# Minibinder mutations against a DUF7806 protein

The target is a DUF7806 domain-containing protein from Pooideae.

Target sequence: MESRKNAGVKKRKLPNDGTVQEQWPSTEEMRQAVKEMRSELLNLRDDNKQLREDLLGKELQLVKTRTLLVDMEHKLSNTQTLLKDMEHKLSNTQTLLDDIAAQKLADTQEFETEILRLKCLLAEKNDTNNYALVVSPEEIQKQTPVSPARTPVSNRTNTEDCCRRGVCSSGSGTDESSRSCVYHMLVESLVGMKFTLKDETEGLSVAIYHEATGYDFSLTWLEQPDGGEWVYNWSSLGTLEVNSAKKWVTTQGVRFSMDMFSMFFNRISSLIKRGR

Starting binder: SNAVRALVEQLVQFAVKASAGGDAGEIIEDSIDILTRLGVDEEFLRDLFAEMEDNVEEVVRDAREDGSLTNADILQRLDDVADDTEMRIFFALR

The predicted pose of the binder on its target:
Amino acid sequence: MESRKNAGVKKRKLPNDGTVQEQWPSTEEMRQAVKEMRSELLNLRDDNKQLREDLLGKELQLVKTRTLLVDMEHKLSNTQTLLKDMEHKLSNTQTLLDDIAAQKLADTQEFETEILRLKCLLAEKNDTNNYALVVSPEEIQKQTPVSPARTPVSNRTNTEDCCRRGVCSSGSGTDESSRSCVYHMLVESLVGMKFTLKDETEGLSVAIYHEATGYDFSLTWLEQPDGGEWVYNWSSLGTLEVNSAKKWVTTQGVRFSMDMFSMFFNRISSLIKRGR
Amino acid sequence: SNAVRALVEQLVQFAVKASAGGDAGEIIEDSIDILTRLGVDEEFLRDLFAEMEDNVEEVVRDAREDGSLTNADILQRLDDVADDTEMRIFFALR
């Protein structure tokens, strides 16, 4: 309530009913108004100084960013040139290897032709001489340097069945399948998410749930003739804040290869860690 | 790969320069040419980069108009734009 008396010196928004009917301020009211104006001017001066300092900081950051951009542009250009040079060298090497293979094939065919010519000459010699000889025993010597190989190969355990049975069962009895998968428990502990295998008509699906955010999504493995792909779908974003710069999170049916799985999951983990 | 990330970071930095009144890009056309040679659809890339530029423009506009945003907040939002762009290229590459 104290500010009411002091505020009575403030400039009013509503001066009157269409005429100037403001009371003439006393000398003390005028001094108070001047004091308030001086205080406001000092605040504006301080604000102006702060804005100038902030502007200078942004200008310095722009210069830094421009310098880095120019440097990165030069590095990219150099890398592209190097890549083109390496591709050219690989092409030349492949051409040389192809030429060597073709020469080897030509040499082999030439040797085979010469062997056939010599066999024909031997056959003509034998015909000329064979009217006097009945039998020339050929010595047949079979040389088969064969060594039996031993391969100590052991079968690996089918972990797919283990993970399918890793669902938390509410059974009251001893259920080894609900407690037996060390890999399932380890993975859930490391990532902090619940994993549930589902029977799907199209393949294996893993429902993944993050309790702290309520984020609920699935990864489905689809077999393809040239290998398989993961498919990302989501059911609930929970408390995650997703804006226009995170459209990949809200896109359904996104496909990616196994090689890309670790990058994908690292981005999910980063999203969860930040909450947005 | 690291090459895709580096390309996307360069594109985001160039979009910041363009939003501040700088020259818009030859780099975007070069990037489209490289990625289409790797098998990504050109129309997809044009739409993606247009969305990326719109997101960057929003960050720059908010940085000018909202005095409560810290430099760390601004850089995090630009990193988010780069992450989204990289991830969407990544999915398109298969």

All structures and binding effects here come from computation, not from experiment.

## Step 1: Phe91Gln

Binder Phe91, on helix 4, rests against target Val254, Phe256 and Phe264. What happens when glutamine replaces it?

The variant ranks lower than the parent, the best design so far, and is dropped. It cannot be placed reliably on the target. A polar amide is probably a poor substitute for an aromatic ring in this hydrophobic patch.

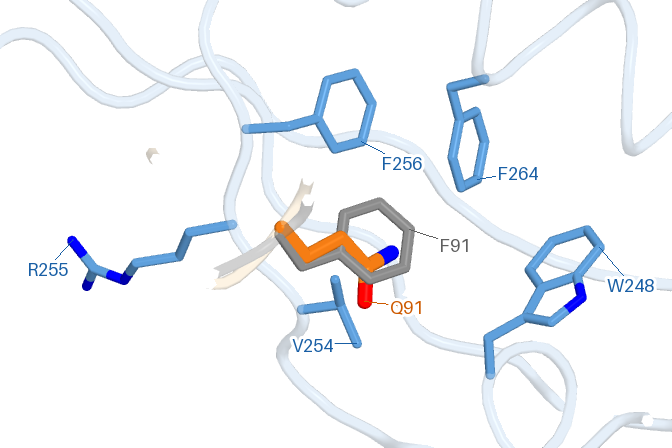
Phe91Gln overlaid on the parent's pose near target Val254, Phe256 and Phe264, with the old side chain gray, the new one orange and target residues blue. Dashes in these pictures mark polar contacts in a single prediction; a bond that most other predictions lack is treated as absent in the text.

## Step 2: Asp84Glu

On helix 4, binder Asp84 touches target Ala245, Lys246 and Trp248 and hydrogen-bonds to the backbone of Lys247 and Trp248. How does a longer acid fare?

Predicted affinity falls, so aspartate stays. No dependable binding mode emerges. The backbone hydrogen bonds likely need a carboxylate at just the reach of aspartate.

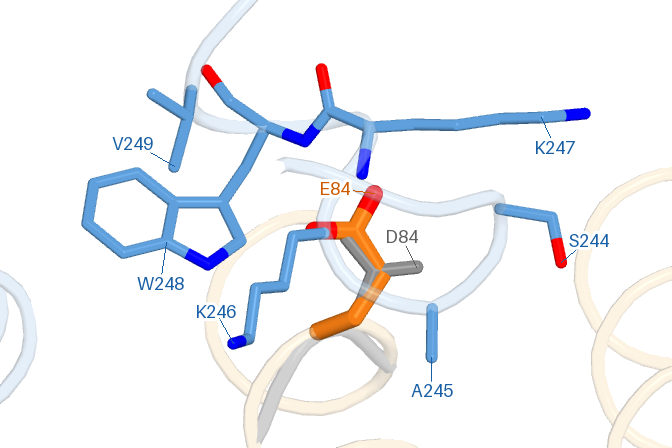
Asp84Glu overlaid on the parent's pose beside target Ser244 through Val249.

## Step 3: Phe91Met

Methionine is hydrophobic but flexible. What does it do in place of binder Phe91, against target Val254, Phe256 and Phe264?

This variant scores below the parent and is set aside. Its placement is uncertain. Together with the glutamine result, this suggests that the patch needs the size and flat shape of the ring as well as its hydrophobicity.

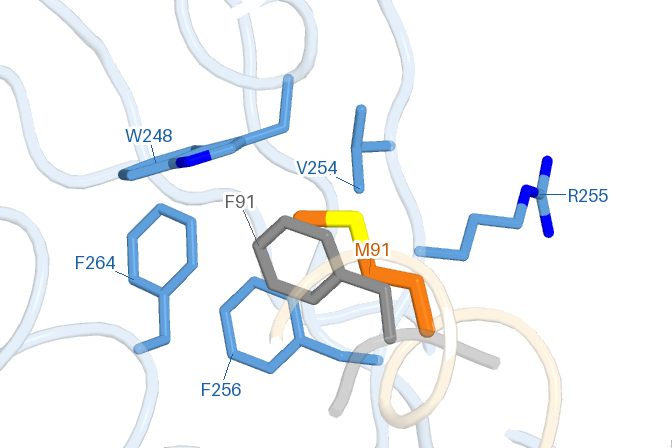
Phe91Met with target Trp248, Val254, Phe256 and Phe264.

## Step 4: Arg88Asp

Binder Arg88, on helix 4, lies near another positive residue, target Lys247. What follows from making it negative?

The mutation is predicted to destabilize the complex, and arginine remains. The variant has no trustworthy pose. The parent's contacts do not explain this result, since charge alone would favor aspartate.

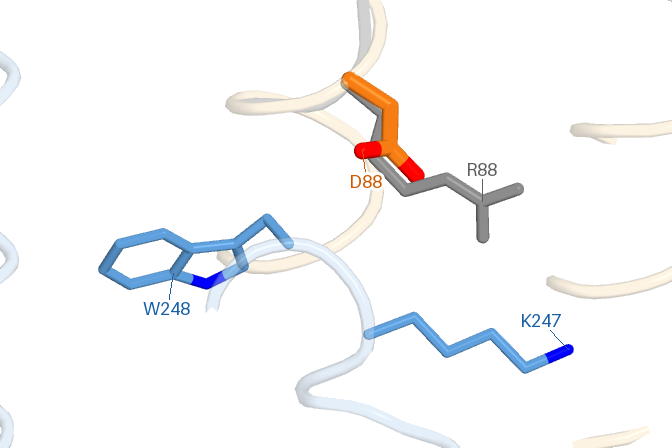
Arg88Asp overlaid on the parent's pose near target Lys247 and Trp248.

## Step 5: Asp83Glu

Binder Asp83, on helix 4, forms a salt bridge with target Arg267. Does an extra methylene matter here?

Predicted affinity rises sharply, and this variant becomes the parent. Glu83 lies against target Trp248 and Arg267 and forms salt bridges with Arg267 and Arg274. The binder repositions, bringing its Asp84 against target Lys247 and its Arg88 against target Trp248. The longer reach probably lets the acid engage this basic surface more fully.

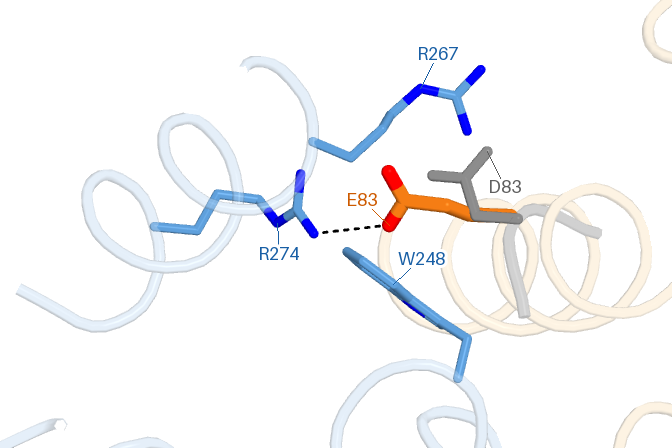
Asp83Glu with target Trp248, Arg267 and Arg274.

## Step 6: Asp84Ile

Binder Asp84 now nestles along target Ala245 through Trp248, keeping its backbone hydrogen bonds. What if it becomes a branched hydrophobic residue?

The variant ranks far lower and is discarded. No reliable pose is found. Isoleucine's side chain cannot accept hydrogen bonds, so this result and the glutamate one suggest that both chemistry and length matter here.

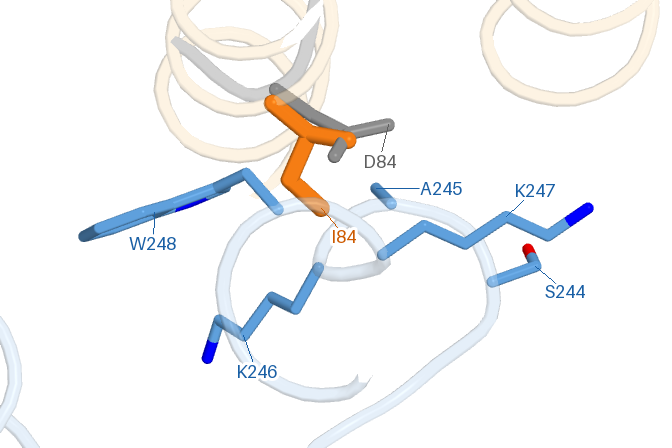
Asp84Ile overlaid on the parent's pose beside target Ser244 through Trp248.

## Step 7: Asp30Ala

Binder Asp30, on helix 2, has no consistent target contact in this parent. What does trimming it to alanine do?

The ranking is essentially unchanged, and the parent is kept. Although the binder shifts, alanine finds no lasting partner either, which may explain the indifference.

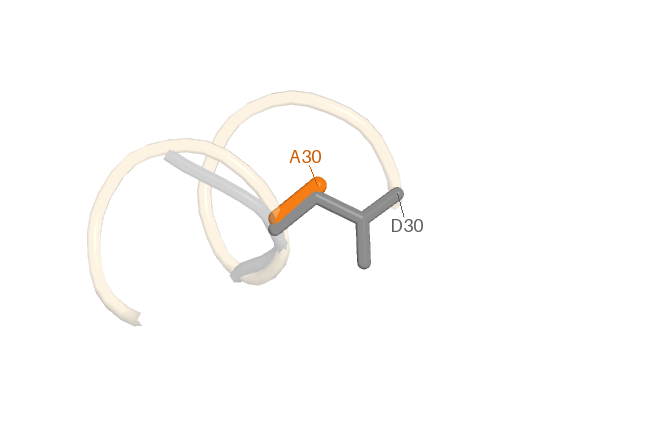
Asp30Ala with the parent overlaid on the new pose and no target residue near enough to draw.

## Step 8: Arg37Ile

Binder Arg37, also on helix 2, lacks a regular partner on the target. How does isoleucine compare?

The modelled interface improves, and the mutation is carried forward. Ile37 settles against target Leu41 and Leu42, a nonpolar surface that plausibly suits it better than a charged residue. As the pose adjusts, binder Leu11 meets target Val34, binder Phe14 meets target Met30, and binder Glu9 forms a salt bridge with target Arg267. Binder Arg5 no longer holds its positive charge near that arginine.

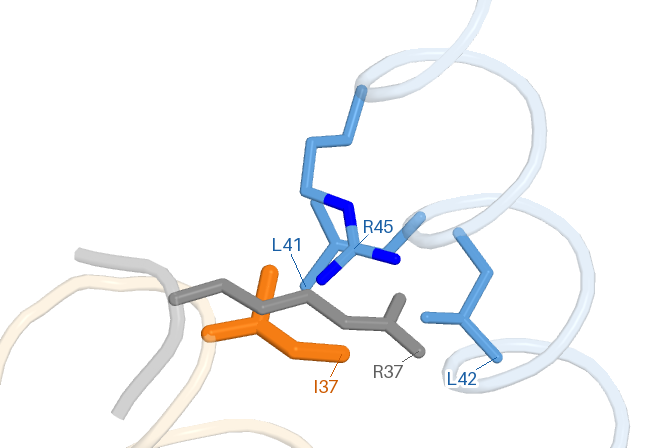
Arg37Ile near target Leu41, Leu42 and Arg45, with the parent overlaid on the new pose.

## Step 9: Gly21Arg

On helix 1, binder Gly21 makes no persistent target contact. What comes of adding a long, charged side chain?

The variant ranks higher and becomes the parent. Arg21 hydrogen-bonds to target Gln21, Thr27 and the backbone of Pro25, and leans on Trp24 and Ser26. Binder Ala20 gains contact with target Trp24 and a backbone hydrogen bond to target Leu14, while binder Phe14 reaches target Ala33. Arginine seems to span a gap that glycine leaves empty.

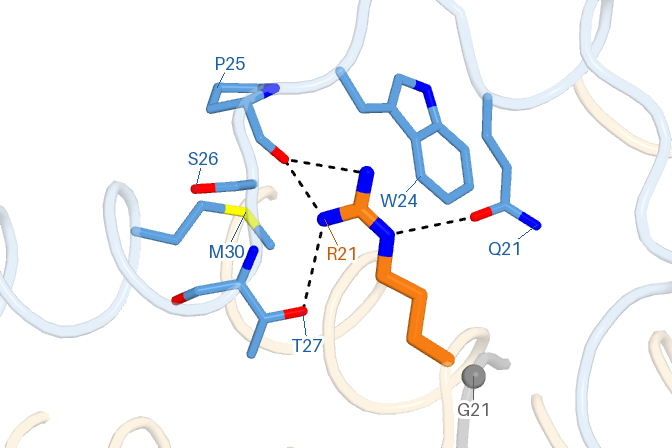
Gly21Arg with target Gln21, Trp24, Pro25, Ser26 and Thr27.

## Step 10: Arg64Glu

Binder Arg64, on helix 3, sits against target Pro15. Does reversing its charge make a difference?

Predicted affinity holds about level, so the parent stays. Glu64 forms a salt bridge with target Arg12 in place of the proline contact, perhaps an even exchange.

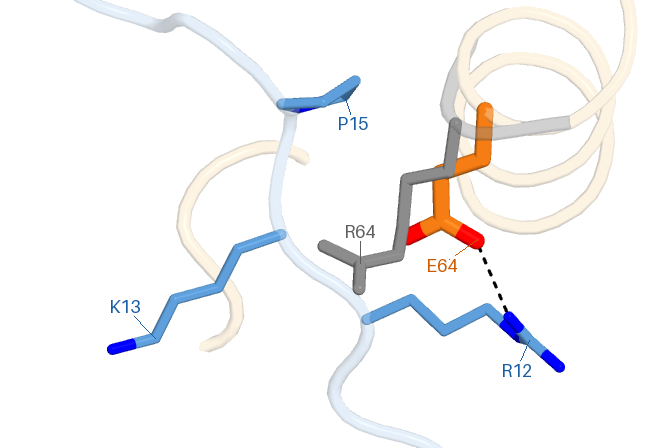
Arg64Glu with target Arg12, Lys13 and Pro15.

## Step 11: Arg94His

Arg94, in the loop that ends the binder, only grazes target Ser257. What does histidine do there?

It scores about the same as the parent and is not adopted. His94 contacts target Glu229, Arg255, Phe256 and Ser257, hydrogen-bonding to Glu229 and the Ser257 backbone. These added contacts bring no clear benefit, possibly because ordering a chain end and stripping water from polar groups carry their own costs.

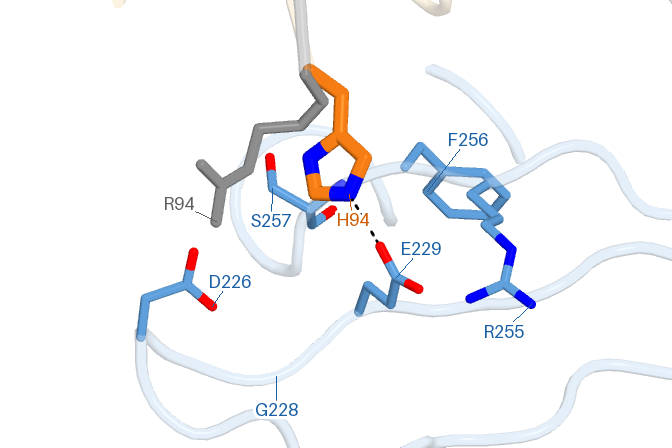
Arg94His with target Glu229, Arg255, Phe256 and Ser257.

## Step 12: Glu58Leu

Binder Glu58, on helix 3, brushes target Ser244. How does the complex respond to leucine?

The modelled interface is about as good as before, and glutamate is retained. Leu58 also just skims that serine, so the position is probably too peripheral to matter much, despite some new contacts elsewhere.

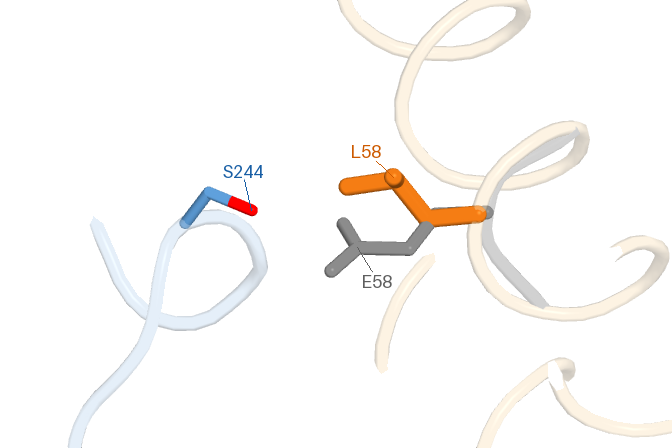
Glu58Leu with target Ser244.

## Step 13: Glu51Arg

Binder Glu51, on helix 3, makes a salt bridge with target Lys247. What is the effect of a positive charge here?

Predicted affinity falls steeply, and the parent stands. Arg51 finds no stable partner, and binder Asn55 loses its hydrogen bonding and packing with target Ser244. Replacing attraction with repulsion likely loosens this part of helix 3 from the target.

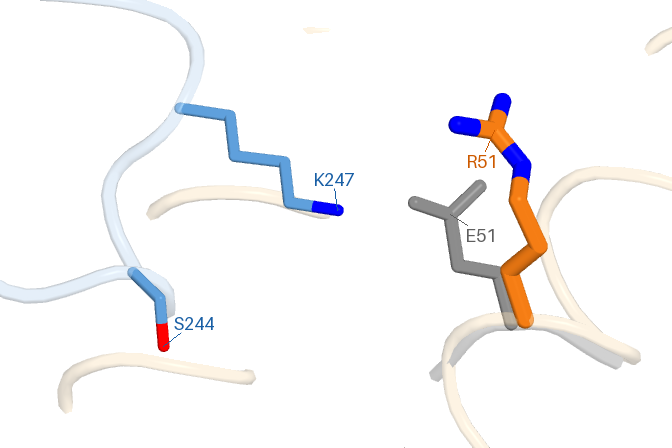
Glu51Arg with target Ser244 and Lys247.

## Step 14: Met87Arg

Binder Met87, on helix 4, fits among target Trp248, Met263, Phe264 and Arg267. How does arginine, another long side chain, fare?

The modelled interface deteriorates severely, so methionine stays. Arg87 has no sustained contact, and the binder moves, losing the salt bridges from its Glu9 to target Arg267 and from its Glu51 to target Lys247. A largely hydrophobic pocket edged by arginine presumably resists a positive charge.

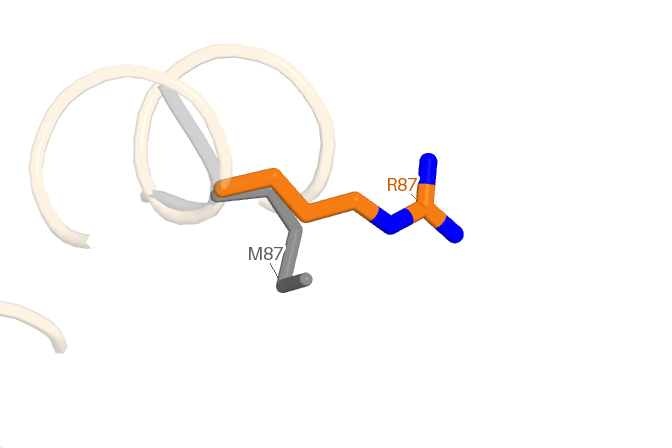
Met87Arg with the parent overlaid on the new pose and no target residue near enough to draw.

## Step 15: Ile34Asn

On helix 2, binder Ile34 presses against target Met37, Arg38 and Leu41. What happens with a polar residue of similar size?

The variant scores far below the parent and is rejected. Asn34 still touches target Arg38 and Leu41 and hydrogen-bonds to the backbone of target Val34, but leaves Met37. Binder Asp30 and Asp33 lose their contacts with target Arg38. New helix 1 contacts apparently cannot make up for the disrupted packing along helix 2.

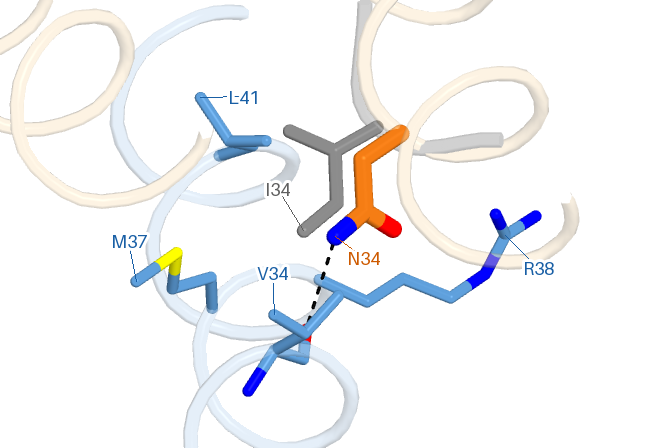
Ile34Asn with target Val34, Met37, Arg38 and Leu41.

## Step 16: Phe90Ala

Binder Phe90, on helix 4, lies across target Met260 and Met263. What if its side chain shrinks to a methyl group?

This is predicted to destabilize the complex greatly, and phenylalanine is kept. Ala90 reaches only target Met260, and binder Asn55 loses its hold on target Ser244. New polar contacts form elsewhere on helix 4, but the lost hydrophobic coverage probably outweighs them.

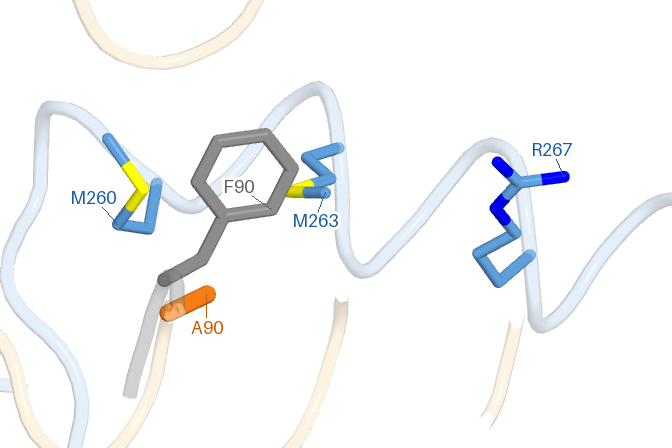
Phe90Ala with target Met260, Met263 and Arg267.

## Gly21Arg+Arg37Ile+Asp83Glu

The best design overall carries Gly21Arg+Arg37Ile+Asp83Glu. It ranks far higher than the starting binder, and its interface is predicted with confidence.

Final binder: SNAVRALVEQLVQFAVKASARGDAGEIIEDSIDILTILGVDEEFLRDLFAEMEDNVEEVVRDAREDGSLTNADILQRLDDVAEDTEMRIFFALR

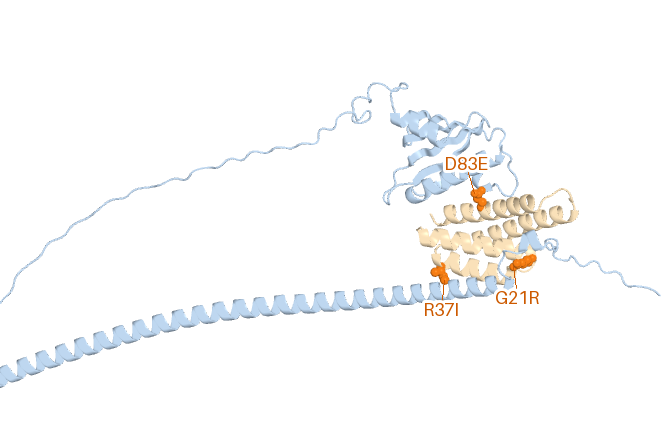
The whole final complex, with the target pale blue, the binder pale orange and the side chains of Gly21Arg+Arg37Ile+Asp83Glu as orange spheres.

## What this target wants from a binder

The predictions favor large hydrophobic side chains on binder helix 4: methionine at 87 and phenylalanine at 90 and 91, covering the target surface around Trp248, Phe256, Met263 and Phe264. On binder helix 2, they favor isoleucine at 34 and 37, facing target Met37, Leu41 and Leu42.

Around these patches, the preference is for polar groups with the proper reach. Binder position 84 does best with aspartate against the target backbone, whereas 83 does better with the longer glutamate, which reaches target Arg274. Binder Glu51 complements target Lys247, and binder Arg21 supplies hydrogen bonds around the target loop containing Trp24.

In the binder, the predictions argue against a positive charge at 51 or 87, a polar residue at 34, removing the ring at 90 or 91, replacing Asp84, and aspartate at 88. The mutations tried at 30, 58, 64 and 94 make little difference, although Asp30 is tested before it comes to touch target Arg38. An added contact alone is no guarantee of higher predicted affinity.